# Nanobody mutations against a clostridial tetratricopeptide repeat protein

The target is a tetratricopeptide repeat protein from Clostridia: MLKKKLRGKSKFLKKMNELMEIYSRNQDTAFAYRELLGLESMIRYEGEQAMFDLNKASLLYDMGRYREAETVLKQIPSINPTFDAMCESLRFKLLEVR

Starting nanobody, numbered sequentially rather than by an antibody scheme: QLQLVESGGGLVQPGGSLRLSCEASGFTVSSYIMGWYRQAPGKQRELVAYISPRGITKYADSVKGRFTISRDNAKNTVYLQMNSLRPEDTAIYYCAKLEFLYFGQMYVYWGKGTPVTVSS

Predicted complex (target, then binder):
């Protein structure tokens, strides 16, 4: 509930978007993963936690740490169809490499 | 060139049914997450349902039990069967190809849309 009210003003989401921009340019997965973990303390709401976990699983996938990525992905709750589609996309990618 | 062509929209009475079709060209529907979005006047476009390459389906709460997404790979076509239609289902319905990127980004390629009106 609280996540819908504050999503557009989230400090966590702002920082995550900044990290995404850096990652899109340098493709430094280890750096992105470390920086993402540093954002965990900014998480205040369930939707932020879900988004954090999805991106954590995505970076673990990029590092070849597939079992860990799968474990994180399994813990993510259903939020809404759009978010769930993102999770399913990663689940499909994990199936292709196993 | 990628194209998504929706059809099957129209005017229907409450409680009625419609089947929307989305024929894709330029790519294979079974290789992507395919979805249906809708946009009512004055509202944001929302994802109504999706089907994954594995055949996993998900639905918005407002349509669960009434709508069914499916696909026919031989025809490269995705369907939305809409049953027990309500006036609040009135919207333009868009077929979509969905790709998750990273950090909350999803790329969505939409068709032109097909209007659905549910009215007495």
């Amino acid at each position: 509930m609280l996540k819908k009210k504050l999503r557009g003003k989230s400090k966590f989401l702002k920082k995550m978007n900044e990290l995404m921009e850096i990652y899109s340019r340098n493709q430094d997965t280890a750096f992105a993963y470390r920086e993402l973990l540093g954002l965990e303390s900014m998480i205040r709401y369930e939707g932020e936690q879900a988004m954090f976990d999805l991106n954590k699983a995505s970076l673990l996938y990029d590092m070849g740490r597939y079992r860990e990525a799968e474990t994180v992905l399994k813990q993510i709750p259903s939020i809404n169809p759009t978010f769930d589609a993102m999770c399913e996309s990663l689940r499909f990618k994990l199936l292709e490499v196993r | 060139q990628l194209q998504l062509v929706e059809s099957g929209g129209g005017l229907v009475q409450p409680g009625g049914s419609l089947r929307l079709s989305c024929e894709a060209s330029g790519f294979t529907v079974s290789s992507y997450i395919m979805g249906w979005y809708r946009q009512a006047p004055g509202k944001q476009r929302e994802l109504v349902a999706y089907i994954s390459p594995r055949g996993i389906t998900k639905y918005a709460d407002s349509v669960k039990g009434r709508f069914t997404i499916s696909r026919d790979n031989a025809k490269n076509t995705v369907y939305l069967q809409m049953n027990s239609l309500r006036p609040e289902d009135t919207a333009i319905y868009y077929c979509a190809k969905l790709e998750f990127l990273y950090f909350g980004q999803m790329y969505v390629y939409w068709g032109k849309g097909t209007p659905v009106t549910v009215s007495s």

Every structure and effect described here comes from a computed prediction of the interface, not from measurement.

1. The binder's R54, in CDR2, forms a salt bridge with target E88 and touches L95. In CDR3, F100 rests on target L54, M86 and S89, and Q105 on target M20. What does R54L/F100S/Q105V do? Predicted binding is reduced, and the starting design remains the current lead. The mutant cannot be placed reliably on the target. Losing a charge pair and an aromatic ring could both matter, but their effects cannot be separated.

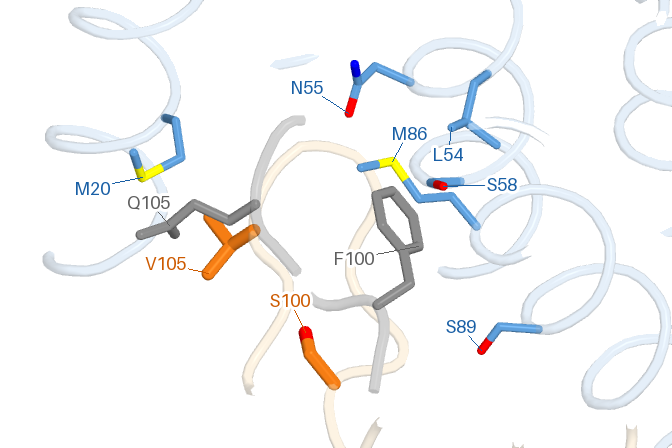
F100S/Q105V is overlaid on the earlier pose near target M20, L54, M86 and S89, with old side chains gray, new ones orange and target residues blue. Each close-up shows one of several predicted models, with close polar atoms joined by dashes; the description keeps to bonds found in a majority of the models.

2. Binder Y102 lies against target Y23, while its neighbor F103 meets target M16, L19, M20, Y23, N55 and L59 and makes a backbone hydrogen bond to N55. How does R54Y/Y102S/F103H fare, changing both along with the arginine paired with target E88? The modelled interface deteriorates. The new contacts are uncertain, though polar histidine may suit the largely hydrophobic patch less well than phenylalanine.

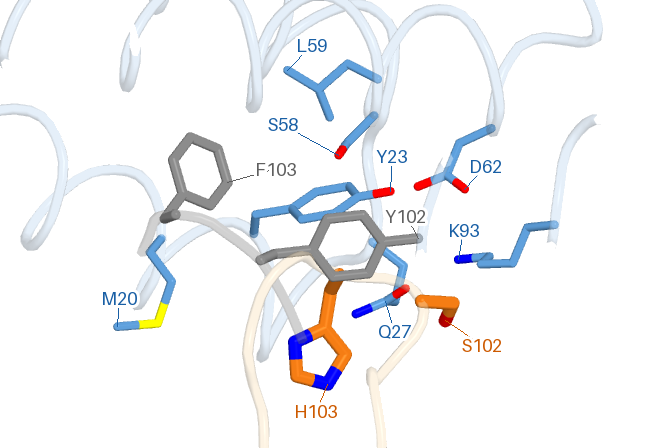
Y102S/F103H is superimposed on the earlier pose beside target M20, Y23, L59 and D62.

3. In CDR2, Y50 covers target D84, A85 and E88. What follows from Y50H/F103D, which also replaces the ring in the patch around target M20? The pair is predicted to destabilize the complex, and no dependable arrangement emerges. Burying aspartate's charge among methionines and leucines would probably be costly, although Y50H may contribute too.

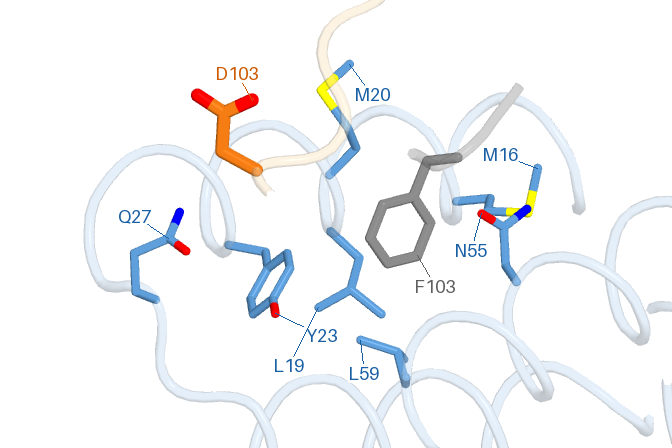
F103D is laid onto the earlier pose among target M16, L19, M20, Y23 and L59.

4. Binder S52 hydrogen-bonds to target E88. What happens when S52R puts a positive charge next to that acid? Predicted binding is reduced, and the mutant's position is unresolved. Arginine is probably too long for the space where serine's hydroxyl reaches the carboxylate, despite its complementary charge.

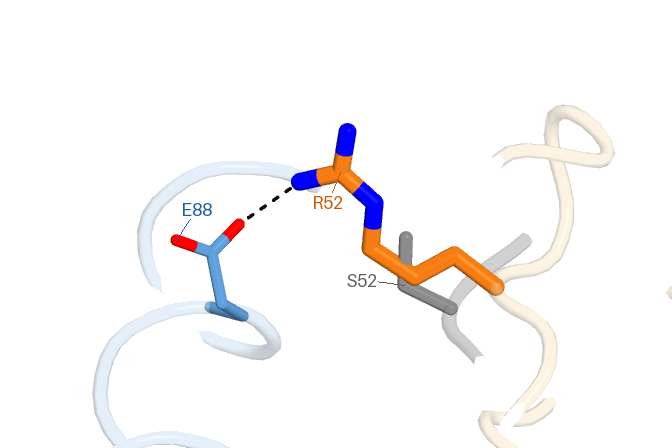
S52R is shown with target E88.

5. Binder I56 also leans on target E88, and binder Y102 on target Y23. How does I56T/Y102F compare with the current lead? The modelled interface deteriorates. One mutation shrinks a hydrophobic side chain and the other removes a hydroxyl, but without a trustworthy structure the cause stays open.

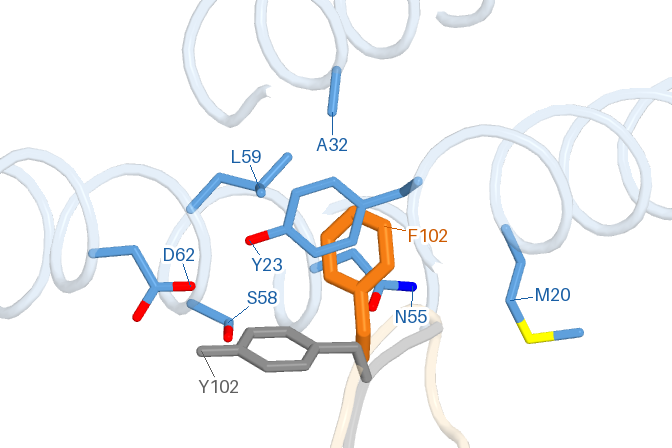
Y102F appears near target Y23, S58 and D62.

6. R54K/F103I keeps a positive charge at the position facing target E88 and a hydrophobic group at the one facing target M20, Y23 and L59. What is the effect? This mutant is predicted to destabilize the complex. Its contacts cannot be read with confidence, but shape may matter at one or both sites, since lysine lacks arginine's flat, forked end and isoleucine has no ring.

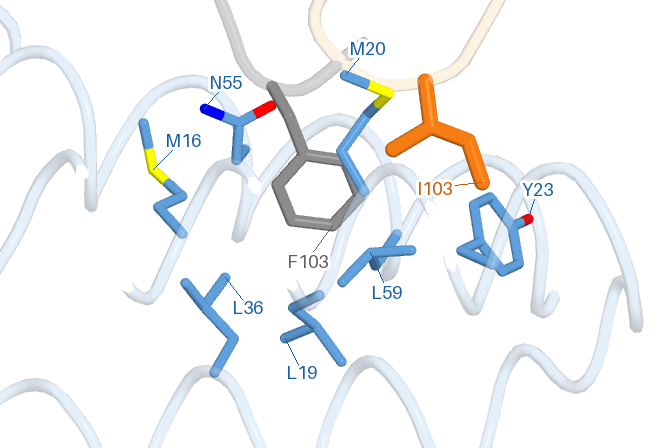
F103I is overlaid on the earlier pose amid target L19, M20, Y23, L36 and L59.

7. S52Y exchanges the serine bonded to target E88 for another hydroxyl-bearing residue. How does the complex respond? Predicted binding is reduced, so the starting design is still the current lead. No reliable placement is found. As with arginine, the likely difficulty is too much bulk.

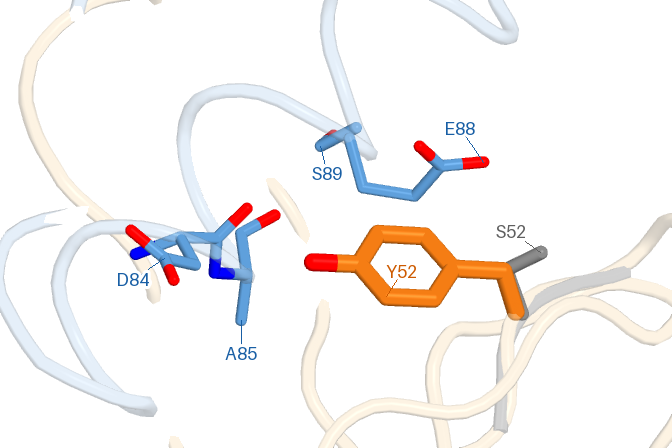
S52Y is superimposed on the earlier pose by target D84, A85, E88 and S89.

8. What comes of Y102G, which removes the CDR3 side chain lying against target Y23? The modelled interface improves greatly, and this mutant becomes the current lead. G102 only grazes target S58, so its own contacts do not explain the gain. Glycine may relieve crowding or let the loop bend more comfortably, which would fit binder F100 now also reaching target S58 and L90.

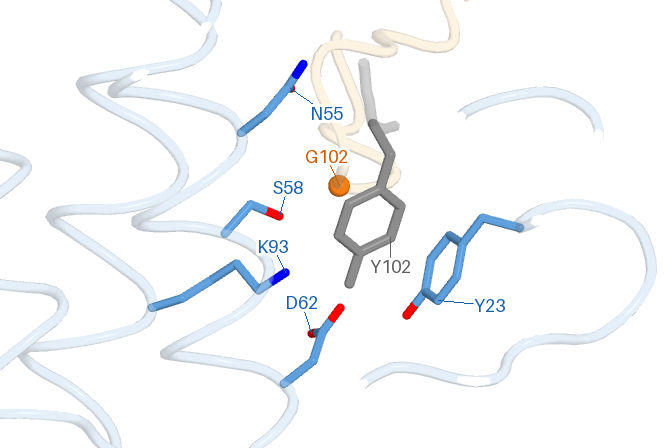
Y102G is shown with target Y23, N55, S58 and D62.

9. Binder F100 now sits on target L54, S58, M86, S89 and L90, and binder M106 on target A85 and M86. What does F100Y/M106L bring? Predicted binding is improved, and both mutations join Y102G in the current lead. Y100 keeps target L54, S58 and M86 and adds a backbone hydrogen bond with K93, while L106 stays on target M86. The new bond or a neater leucine fit could be responsible.

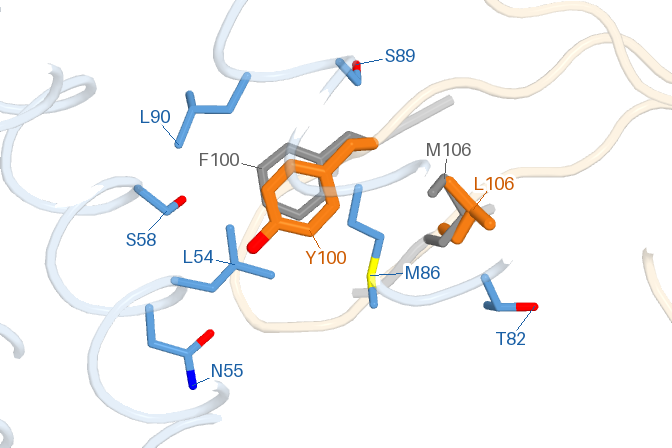
F100Y/M106L appears against target L54, S58, M86 and S89.

10. Neither L101 nor Y107 in CDR3 touches the target consistently. What results from giving them charges with L101R/Y107D? Predicted binding is essentially unchanged, and the current lead stays. The new residues find no lasting partners either, which probably explains the tolerance.

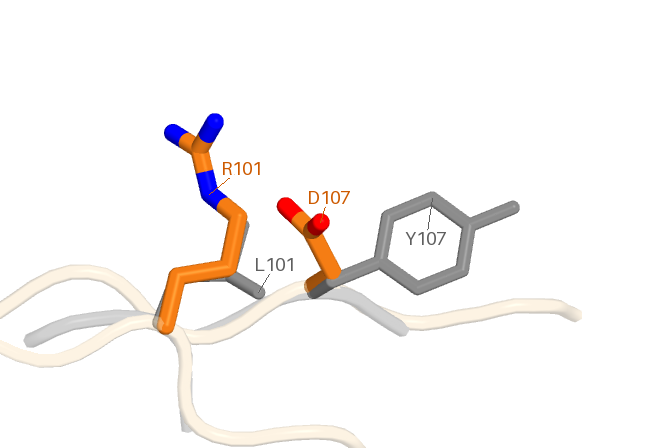
L101R/Y107D is shown with no target residue close enough to draw.

11. Binder R54 pairs with target E88 and touches L95, close to the like charge of R91. Binder F103 nestles against target M20, Y23, N55 and L59. How does R54H/F103L perform? The modelled interface deteriorates sharply. L103 keeps the same neighbors, while H54 meets target F92 and L95 without a salt bridge. The hydrogen bonds from binder S52 to target E88 and from binder Y100 to target K93 also vanish. A looser hold on E88 is a plausible cause, though F103L may share the blame.

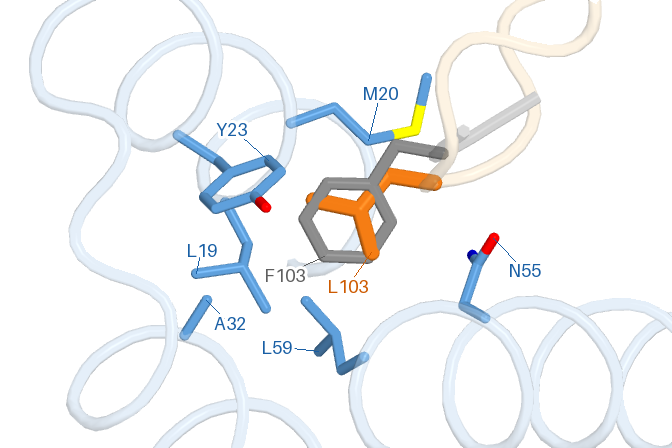
F103L sits among target M20, Y23, N55 and L59.

12. What does S52I do, placing a branched hydrocarbon where serine hydrogen-bonds to target E88? It is predicted to destabilize the complex severely. I52 still touches E88 but cannot hydrogen-bond to it. Binder R54 loses its salt bridge, binder I56 its contact with E88, and binder I33 its contact with target A85. Together with the arginine and tyrosine mutants, this suggests that a small polar residue here lets its neighbors settle onto the helix.

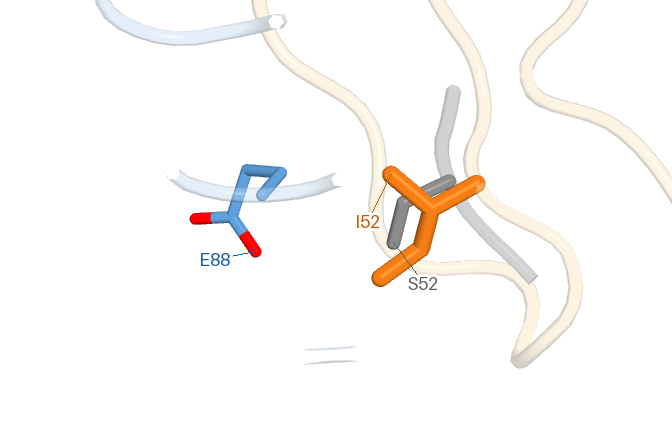
S52I is drawn beside target E88.

13. I56T/Y100F/L106M alters the isoleucine on target E88 and reverts two CDR3 residues that share target M86, with Y100 also meeting target L54, S58 and K93. What is the result? Predicted binding is reduced. T56 hardly reaches E88, although F100 adds target L90 and a backbone hydrogen bond with S89, and M106 regains target A85. The decline agrees with the earlier preference for Y100 and L106 together, so it cannot be pinned on I56T.

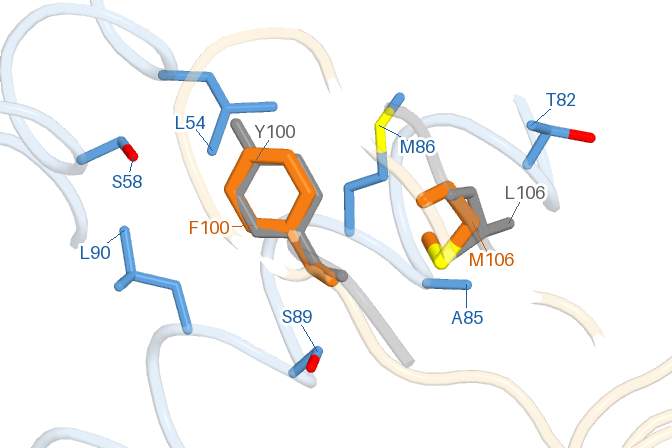
Y100F/L106M is shown near target L54, A85, M86, S89 and L90.

14. Binder P53 rests on target F92, binder F103 occupies the patch around target M20, and binder Q105 skims target S24 and M86. How does P53W/F103Y/Q105L turn out? Predicted binding is greatly reduced, with no credible docking arrangement. Tryptophan could distort CDR2 and the added hydroxyl could be hard to bury, but no mutation is isolated here.

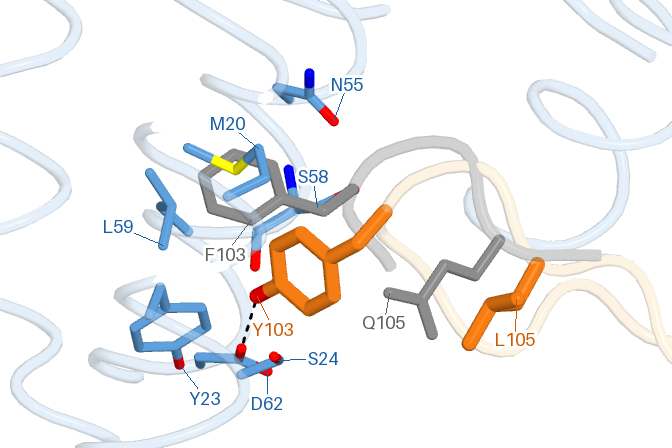
F103Y/Q105L appears with target M20, Y23, S24 and L59.

15. In CDR1, S31 makes only glancing contact with target F92. What effect does S31R have? Predicted binding stays about level, and the mutation is not kept. R31 forms a salt bridge with target E96, and binder Y100 picks up target L90. The charge pair may do little more than repay the cost of displacing water.

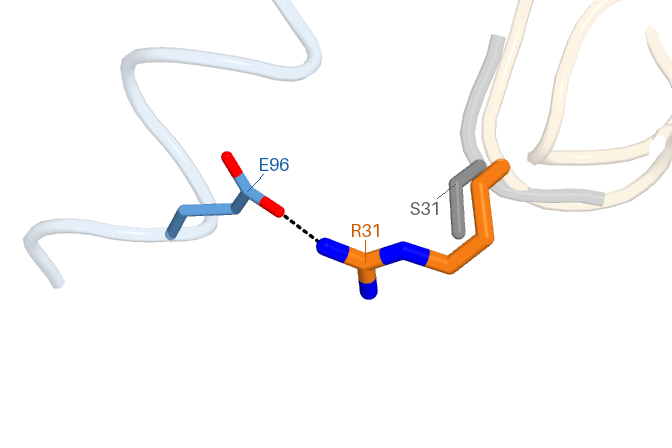
S31R is shown with target E96.

16. What happens when Q105R replaces the glutamine that brushes target S24 and M86? The modelled interface is about as good as before, and the current lead is retained. R105 just reaches M86, and binder Y100 again gains target L90. The arginine apparently finds no useful polar partner in this mutant.

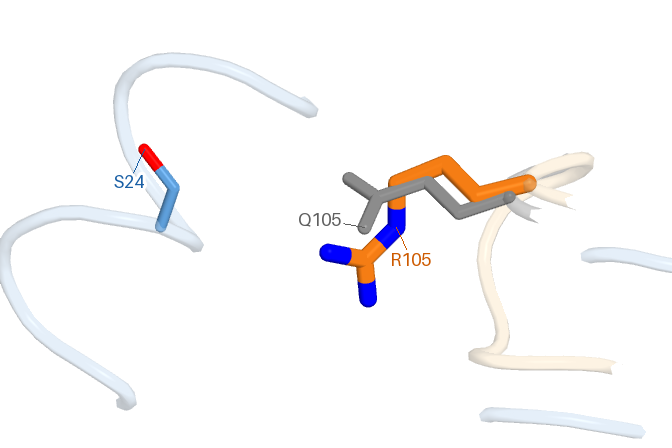
Q105R is drawn near target S24.

17. Binder L101 has no regular partner on the target. How does L101R behave alone? It leaves predicted binding practically unchanged and is not carried forward. R101 makes no persistent contact either, supporting the idea that this side chain lies outside the interface.

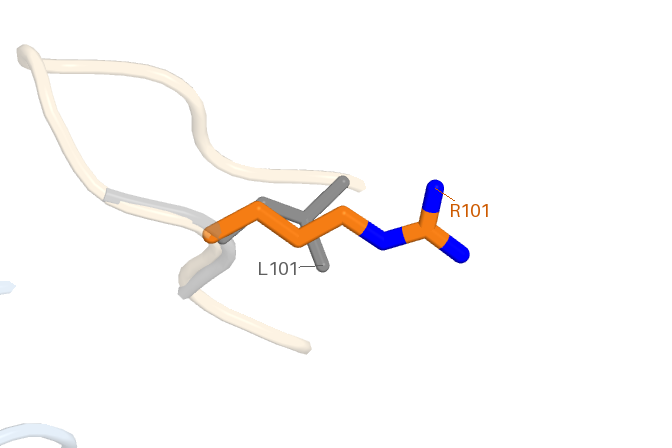
L101R appears with no target residue near enough to include.

18. Binder Y59 lightly touches target P81, as binder G102 does target S58. What does Y59F/G102H produce? The pair is predicted to destabilize the complex. F59 still only skims P81, whereas H102 meets target Y23 and hydrogen-bonds to D62. Binder Y100 gains a backbone bond with target S89, and binder F103 reaches target M16. These added contacts do not explain the decline. A ring at 102 may strain the loop, though Y59F is not tested separately.

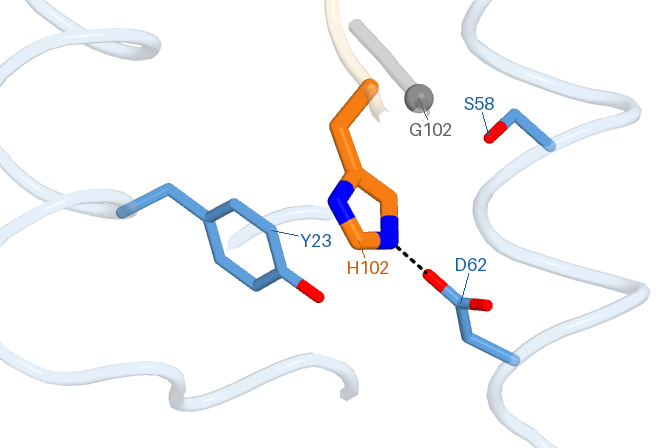
G102H is shown with target Y23, S58 and D62.

19. Binder S31 grazes target F92, binder Q105 grazes target S24 and M86, and E99 in CDR3 has no consistent contact. How does S31R/E99D/Q105R fare? The modelled interface improves, making this mutant the current lead. R31 pairs with target E96, and R105 now lies on target Y23 and hydrogen-bonds to Q27, although binder Y100 loses its bond with target K93. D99 has no steady partner. Since neither arginine helps alone, the shorter acid may reposition CDR3, or the mutations may pay off only in combination.

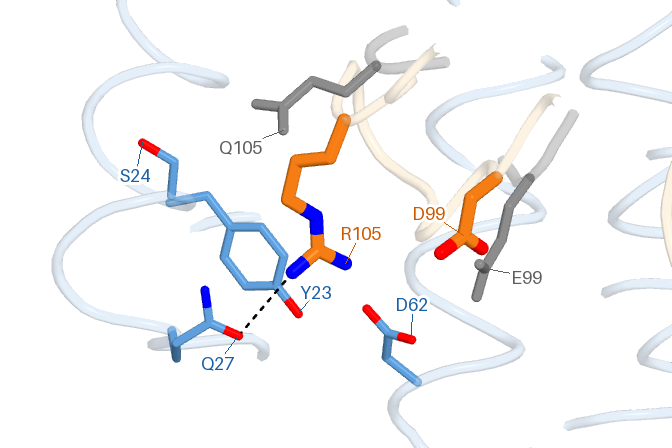
E99D/Q105R appears near target Y23, S24, Q27 and D62.

The best design overall carries S31R/E99D/F100Y/Y102G/Q105R/M106L, with a confidently modelled interface and greatly improved predicted binding over the start: QLQLVESGGGLVQPGGSLRLSCEASGFTVSRYIMGWYRQAPGKQRELVAYISPRGITKYADSVKGRFTISRDNAKNTVYLQMNSLRPEDTAIYYCAKLDYLGFGRLYVYWGKGTPVTVSS

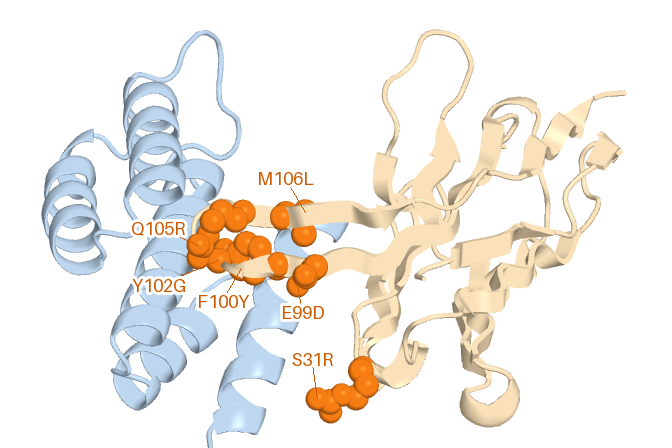
The whole final complex is shown with the target pale blue, the binder pale orange and side chains that differ from the start as orange spheres.

The predictions favor a binder that fits closely along the target helix running from D84 to E96. Target E88 is central, taking a hydrogen bond from the binder's small S52, a salt bridge from R54, and packing from I33, Y50 and I56. Around them, binder K58 pairs with target D84, binder P53 rests on target F92, and framework L47 covers target P81 and T82.

In CDR3, the predictions favor phenylalanine at 103 for the hydrophobic patch around target M20, Y23 and L59, glycine at 102, and tyrosine at 100 together with leucine at 106 over target M86. Arginines at 31 and 105, reaching target E96 and Q27, are favored in combination with D99 but not singly. Binder positions 101 and 107 tolerate charge without predicted benefit.

The clearest thing to avoid is a larger side chain at binder position 52, and a ring at 102 also appears unfavorable. Every mutant that replaces binder R54, I56 or F103 has reduced predicted binding, although each of those carries other mutations too.